# Reshaping a minibinder for an AcrR family regulator

A phenylalanine sits in a loop of our target, its greasy ring flanked by helices that mix hydrophobic and charged side chains. The target is an AcrR family transcriptional regulator from Actinomycetes, and the binder is a 73-residue miniprotein with three helices.

Target: MSADTEPSMRAIAREAGVGIATLYRHFPTRESLVDAVYHDQVARLTTGARELLVRLSPPAALRRWMDLFGDWIATKNGMLDTLLAMIESGDIAHAHTQAELLAAIDEILNAGRATGEIRTDVTAEDVAASLIGIFTVARPPEHAARADRLLDILMRGLGPTP

Starting binder: SGDDEERRRRSLRRIASYMVAWGAFLRKKARTSSGRDRRELAALARGAFRVARRLARENGLDDQFEELRRFFQ

A model of the two together, with the target as the first chain:
């Protein structure tokens, strides 16, 4: 069922009006295309935090950012294992990605702290760990509704303390 | 029920986001390419967007599709 709703390399080539060999000339494997899109999406996530803050309150920006993070997770199997390995190993090949993602979260948290809309005693690392935990147990797309509920609970926990 | 339909829509939105992301990336790569490569990558980008649009139309997600395209520009 899910395979029928996920576009294939062949479907893309067919809709493009080109032979499948054309797609494979640019991307020798499905994994090479997925990896290239992964890096592009990381860049969009890291630069997108500031754009969200232009348009949204800090809590709304953070919640929207979490949705985009979930969309990113859904585009590549094994993404969570990769994020966990980056945290555990400190591998320099992934250090920039981790730092960029944490900086994006921290930028939104700092904006919300400045307005009093987000509590001051939760770090970007706490939020990142929470997101990894949530998406590990509620992996999209199969468990998207649970993920949404858990993200809503997390956001309530990030609000100002009484 | 409305809750089941809402969850299905969120799941399909995430899948559509996936295909829009491929289209946007291929379009970006085409813009930094020339000659045959540019033409081929641009065609593949349009193909990916057509797959995403078809999925959206078949599942009542046209507004979500247009929102995703704007974000991934």
């Amino acid at each position: 069922m899910s395979a029928d709703t996920e576009p294939s390399m062949r479907a893309i080539a067919r809709e493009a009006g080109v032979g499948i060999a054309t797609l494979y000339r640019h991307f020798p494997t499905r994994e090479s295309l997925v990896d290239a899109v992964y890096h592009d999406q990381v860049a969009r996530l890291t630069t997108g935090a500031r754009e969200l803050l232009v348009r949204l309150s800090p809590p709304a920006a953070l919640r929207r950012w979490m949705d985009l993070f979930g969309d990113w997770i859904a585009t590549k199997n094994g993404m969570l294992d990769t994020l966990l390995a980056m945290i555990e190993s400190g591998d320099i090949a992934h250090a920039h990605t981790q730092a960029e993602l944490l900086a994006a979260i921290d930028e939104i948290l700092n904006a919300g702290r400045a307005t009093g809309e987000i509590r001051t005693d939760v770090t970007a690392e706490d939020v990142a760990a929470s997101l990894i935990g949530i998406f590990t147990v509620a992996r999209p797309p199969e468990h998207a509704a649970r993920a949404d509920r858990l993200l809503d609970i997390l956001m309530r926990g990030l609000g100002p303390t009484p | 029920s409305g809750d089941d339909e809402e969850r299905r829509r969120r799941s399909l939105r995430r899948i559509a986001s996936y295909m829009v992301a491929w289209g946007a990336f291929l379009r970006k790569k085409a813009r930094t390419s020339s000659g045959r490569d540019r033409r081929e990558l641009a065609a593949l980008a349009r193909g990916a967007f057509r797959v995403a649009r078809r999925l959206a139309r078949e599942n009542g997600l046209d507004d979500q599709f247009e929102e995703l395209r704007r974000f991934f520009q």

Every structure here is a prediction, and every verdict on binding is computed from those structures, with nothing measured. A script chooses the substitutions, all in the binder, and each design is compared with the best so far, the incumbent.

## What do A21M and E67F do?

The design is about level by the score. In helix 1, Met21 keeps alanine's contact with target Gln41 and also reaches Asp71. In helix 3, Phe67 trades a salt bridge to target Arg64 for packing against that arginine, Leu52, Arg55 and Leu68. The extra contact brings no net gain, and the starting binder stays.

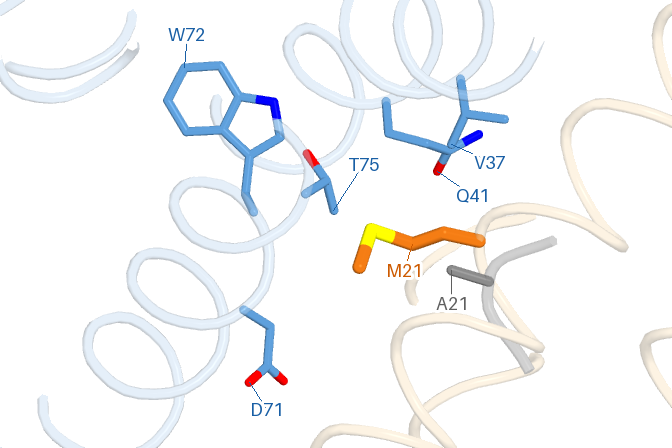
A21M near target Gln41 and Asp71, with the old side chain gray, the new one orange and target residues blue. In every panel, a dashed line is a polar contact in that particular model; the description keeps to bonds found in a majority of the models.

## How do R13E, R14Q, I15L and F25L fare?

Predicted affinity hardly moves, so none is kept. Along helix 1, both arginines give up salt bridges to target Asp71, while Leu15 adds contacts with target Glu6 and Pro7. Leu25 retains most of phenylalanine's partners but misses target Leu33. The lost bridges appear to be dispensable or compensated.

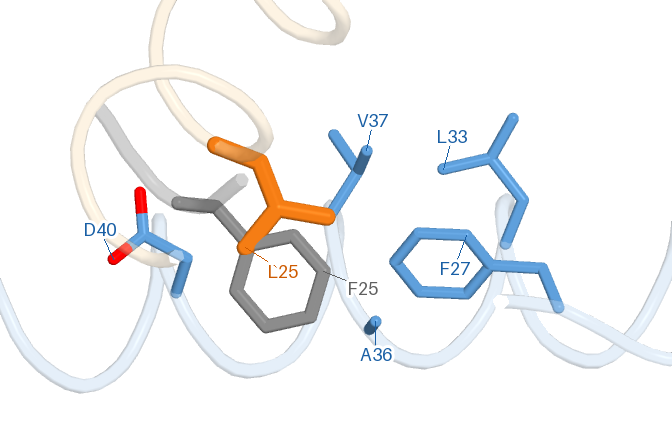
F25L beside target Phe27, Leu33, Ala36, Val37 and Asp40.

## What follows from R13A, K28L, E40Q and G47P?

This design is far inferior by the score, with no reliable placement on the target. It removes the charges that paired binder Arg13, Lys28 and Glu40 with target Asp71, Asp40 and Arg25, respectively. It also puts proline inside helix 2, which could disrupt the backbone. The blame cannot be divided.

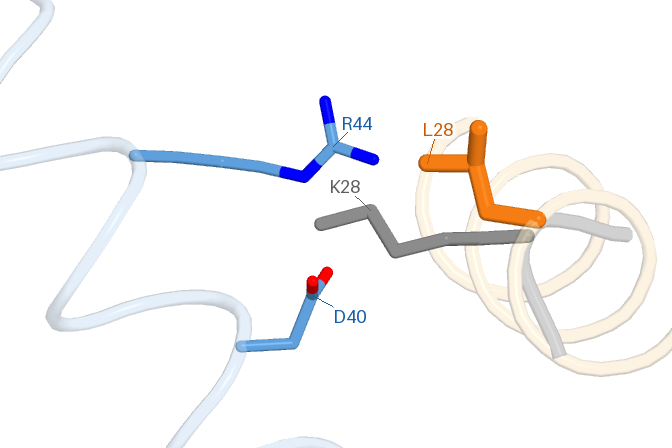
K28L overlaid on the earlier pose, near target Asp40 and Arg44.

## Do F71Y and F72L make a difference?

By the score, very little, and the incumbent stands. These helix 3 phenylalanines lay against target Leu68 and Arg44. Their replacements only graze the target, and the binder shifts position. The contacts do not explain why this costs so little.

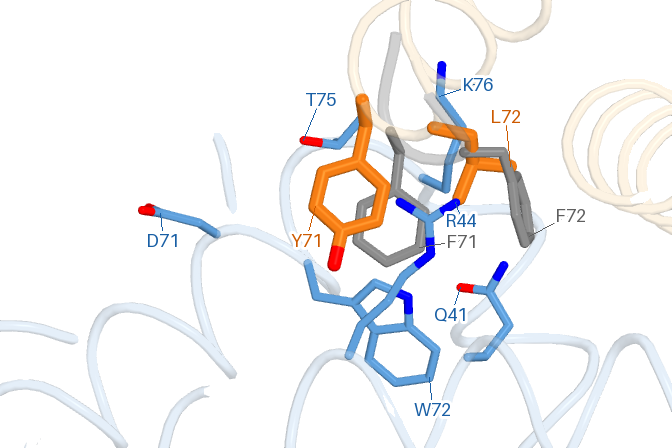
F71Y and F72L near target Gln41 and Arg44, with the old binder overlaid on the new pose.

## What about W22M and F25L?

The pair is expected to enhance affinity, and it becomes the incumbent. In helix 1, Met22 keeps tryptophan's contacts with target Ile12, Leu33 and Val37 but drops Met9. Leu25 rests on target Ala36, Val37 and Asp40, and binder Tyr18 now reaches Val37 too.

Smaller hydrophobic side chains may let the helix settle more comfortably on this patch. F25L appeared earlier in a neutral design, which hints at a role for Met22, but neither is tested alone.

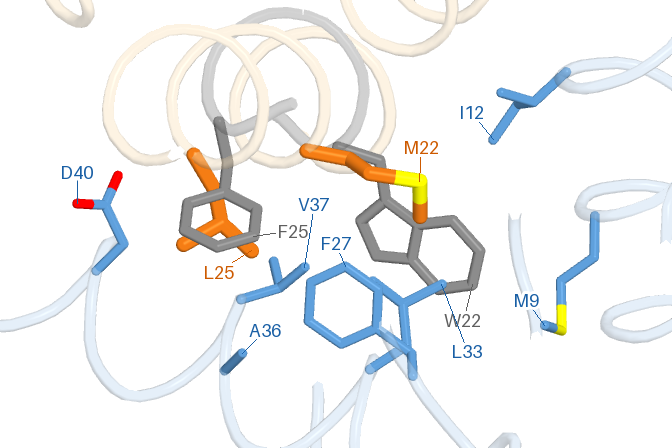
W22M and F25L against target Ile12, Leu33, Ala36 and Val37.

## Where do R14L, D37W, R70T and F71Q lead?

To a design far inferior by the score, whose binding geometry is uncertain. Binder Arg14 had paired with target Asp71, and Asp37 in helix 2 lay against target His26. Phe71 covered target Arg44, Gly48, Leu52 and Leu68, a largely nonpolar surface that glutamine probably suits poorly. Any of the four could contribute.

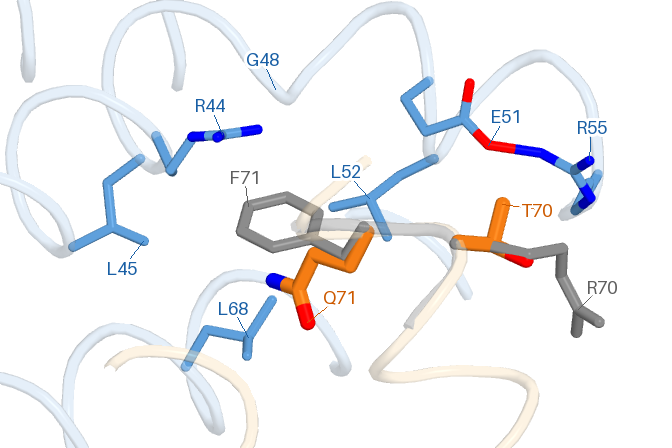
F71Q and R70T overlaid on the earlier pose, near target Arg44, Leu52, Arg55 and Leu68.

## How do L25I, D37Y, E40A and R70S compare?

They are expected to reduce affinity sharply, and no convincing complex emerges. Alanine cannot reproduce binder Glu40's salt bridge to target Arg25 or its hydrogen bond to His26. Tyr37 adds bulk where aspartate met that same histidine, and Ile25 brings branching close to the helix backbone. These are all plausible costs, though none is isolated.

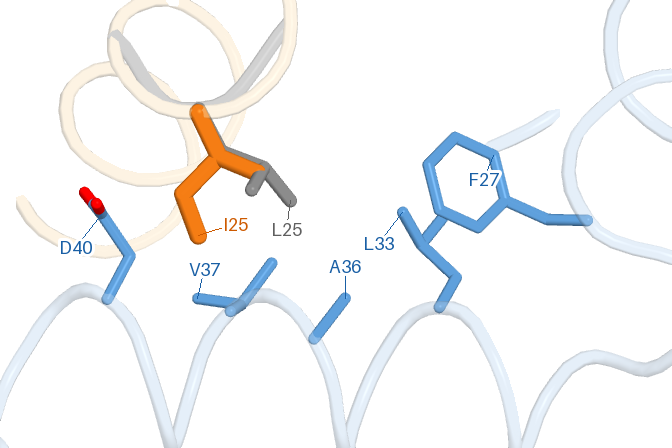
L25I overlaid on the earlier pose, beside target Ala36, Val37 and Asp40.

## What happens with S17Y, L25H, A43F and R70Y?

The result is far inferior by the score, despite new contacts. Tyr17 replaces serine's hydrogen bond to target Asp71 with broad packing that takes in Trp72 and Thr75. His25 hydrogen-bonds to target Asp40, and Phe43 reaches target Val18. Placing polar histidine against target Val37 may be costly, but the contacts offer no clear explanation.

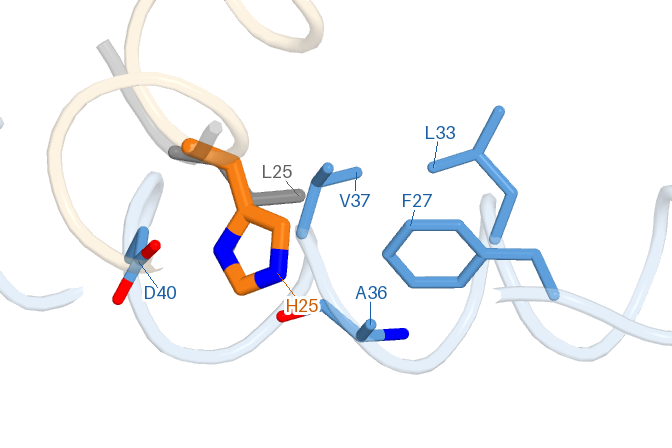
L25H among target Phe27, Ala36, Val37 and Asp40.

## What comes of R13E, L26F, G47A and E67R?

This design is superior by the score, and all four substitutions carry forward. In helix 1, Leu26 touched only target Phe27, whereas Phe26 also meets Ile12, Leu23 and Leu33, a hydrophobic cluster well suited to a ring. Ala47 packs against target Glu15 and Ala16 where glycine scarcely reached, and alanine generally favors helices.

The binder also repositions. Glu13 leaves target Asp71 for Lys76, while Arg67 leaves target Arg64 to hydrogen-bond with the Ala74 backbone and touch Pro141. Improved packing is a reasonable inference, but the credit belongs to the group.

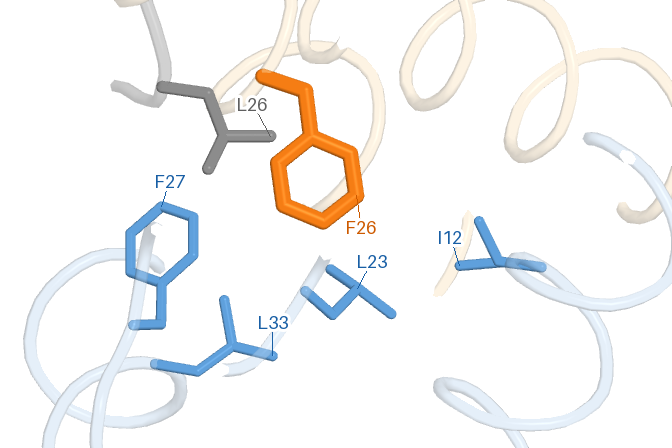
L26F with target Ile12, Leu23, Phe27 and Leu33.

## Do R14E and I15L matter?

Expected affinity is essentially unchanged, and neither is adopted. In the current pose, position 14 of helix 1 only brushes the target, whichever charge it carries. Leu15 gives up isoleucine's contact with target Asp4 and skims Ser8. Both positions seem peripheral here.

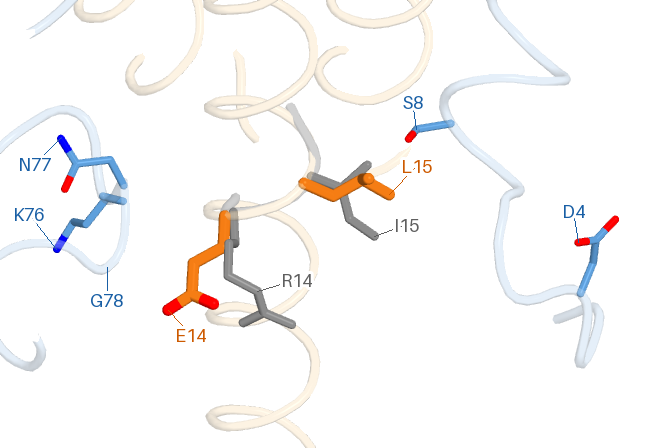
R14E and I15L near target Asp4, Ser8 and Lys76.

## What is the effect of S17H, F26E, R36D and L41A?

A large drop in predicted affinity, with no dependable pose. Glu26 puts a charge where phenylalanine met the target's hydrophobic cluster, and Ala41 shortens the helix 2 side chain that lay on target His26. Asp36 removes a possible repulsion from target Arg25, but any benefit is hidden. Burying glutamate is the likeliest problem, though unproven.

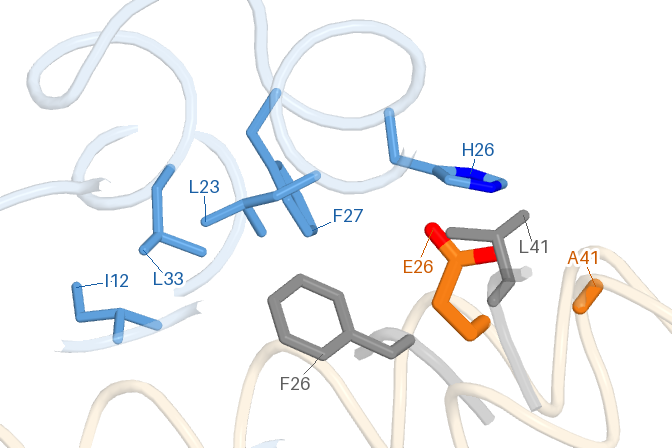
F26E and L41A overlaid on the earlier pose, near target Leu23, His26, Phe27 and Leu33.

## How does the binder take E13L, R36L, A48K and Q64R?

It comes out far inferior by the score. The pose moves, and Leu13 trades target Lys76 for Pro141. In helix 3, Arg64 loses glutamine's hydrogen bond to the target Thr75 backbone. In helix 2, Lys48 only grazes target Ile12, where alanine fitted closely, so a long charged side chain may be unwelcome there.

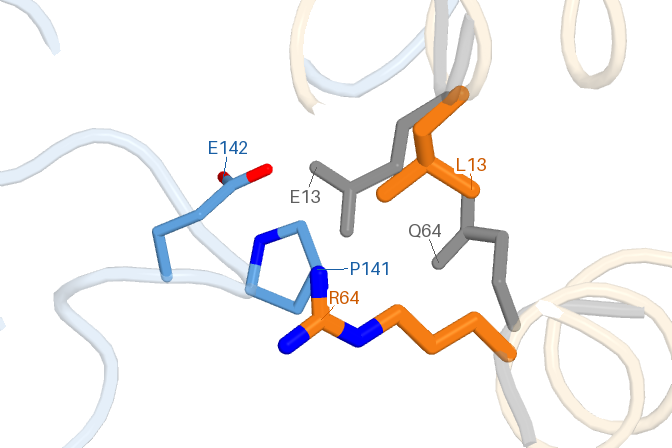
Q64R and E13L near target Pro141 and Glu142, with the old binder overlaid on the new pose.

## And L41F with L68S?

These are expected to reduce affinity. Phe41 contacts target His26 just as leucine did, gaining no new partner. In helix 3, Ser68 largely loses leucine's packing on target Thr75, and binder Tyr18 loses its hydrogen bond to target Thr5. Thinner packing may account for the decline.

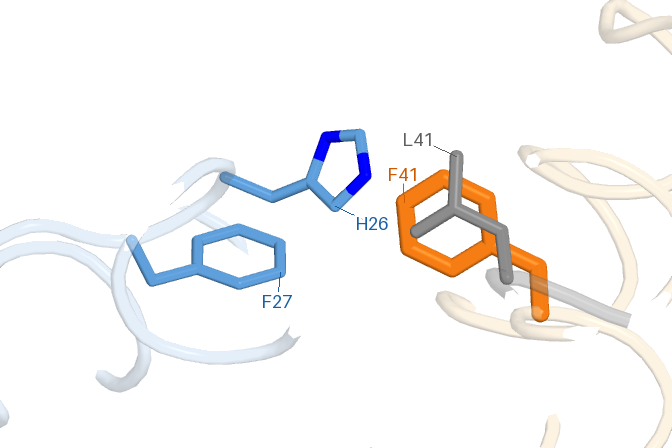
L41F beside target His26 and Phe27.

## What do I15M, L44F, A47N and F72Q bring?

Predicted affinity falls steeply. In helix 2, Phe44 abandons target Leu23 for Val18 and Thr22, and Asn47 exchanges alanine's packing for a hydrogen bond to the target Ala16 backbone. Gln72 adds a hydrogen bond to target Arg44 but loses the ring's packing. Met15 changes partners, and binder Tyr18 leaves target Thr5. The new polar contacts apparently fail to repay these losses.

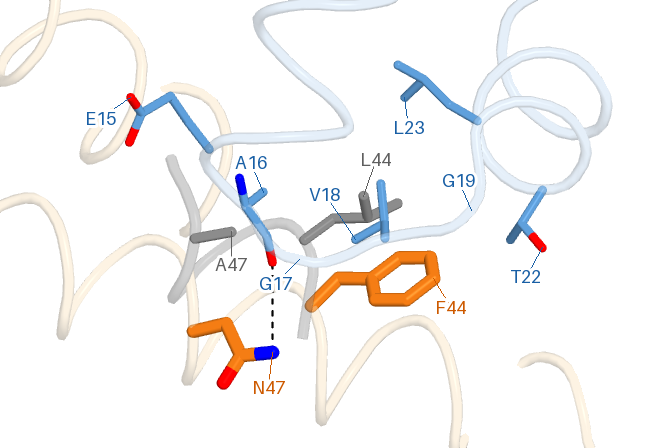
L44F and A47N near target Ala16, Val18, Thr22 and Leu23.

## How do F26Y, L44F, F71I and F72I turn out?

Although the swaps look conservative, the design is far inferior by the score and has no trustworthy pose. Tyr26 adds a hydroxyl at the hydrophobic cluster, and Phe44 adds bulk beside target Leu23. Isoleucines replace the helix 3 rings that together covered target Gln41, Arg44, Leu68 and Trp72. Shape may matter as much as hydrophobicity.

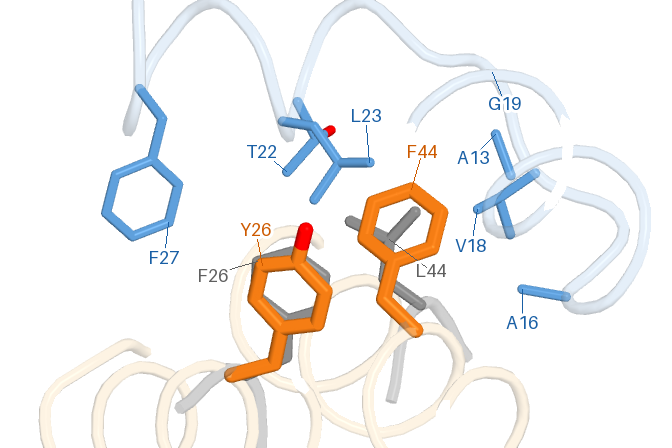
L44F and F26Y overlaid on the earlier pose, near target Val18, Leu23 and Phe27.

## What changes with E13D, D37E, F71N and Q73Y?

Affinity is expected to drop greatly. Asn71 keeps only faint contact with the target, where phenylalanine packed from Arg44 across to Thr75. Asp13 loses target Lys76, and Glu37 swaps a salt bridge to target Arg25 for a hydrogen bond to His26. Tyr73, at the binder's tip, finds no steady partner. The missing ring is a plausible main cause.

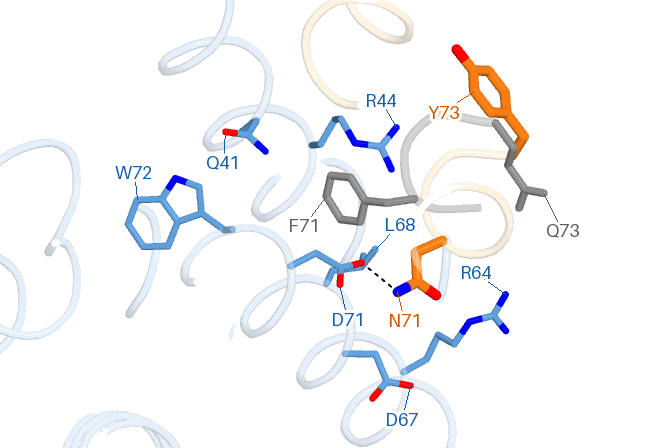
F71N and Q73Y near target Arg44, Leu68, Asp71 and Trp72.

## What does this target want from a binder?

The best design carries R13E, W22M, F25L, L26F, G47A and E67R. It is far superior to the starting binder by the score, and its interface is predicted with confidence.

Final binder: SGDDEERRRRSLERIASYMVAMGALFRKKARTSSGRDRRELAALARAAFRVARRLARENGLDDQFERLRRFFQ

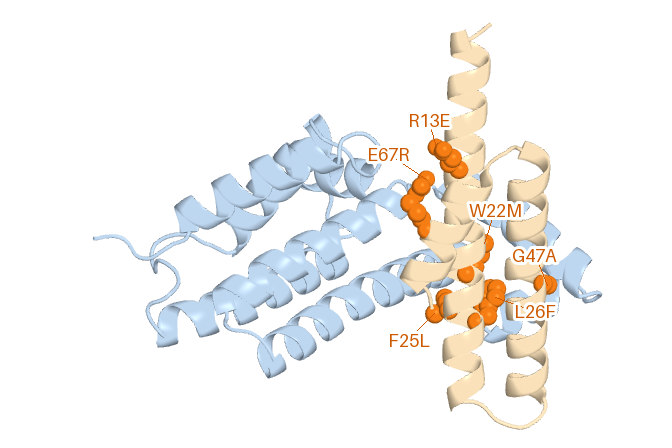
The final complex, with the target pale blue, the binder pale orange and side chains that differ from the start as orange spheres.

The predictions favor a hydrophobic center on helix 1: medium-sized Met22 and Leu25 over target Leu33 and Val37, and aromatic Phe26 against target Ile12, Leu23 and Phe27. On helix 2, they favor leucines at 41 and 44 and small alanines at 47 and 48. On helix 3, the final pose uses Leu68, Phe71 and Phe72 to cover the target surface around Arg44, Trp72 and Thr75.

Around this packing, the favored design matches charges: binder Lys28 with target Asp40, binder Asp37 and Glu40 with target Arg25, and binder Arg50 and Arg54 with target Glu15. Binder Tyr18, Gln64 and Arg67 add hydrogen bonds, while positions 14 and 15 appear tolerant.

The models discourage polar or charged side chains at binder positions 25 and 26, polar amides at 71, added bulk at 44, 47 and 48, and loss of the acid at 40. Since every substitution arrives with others, these preferences are inferences from combinations.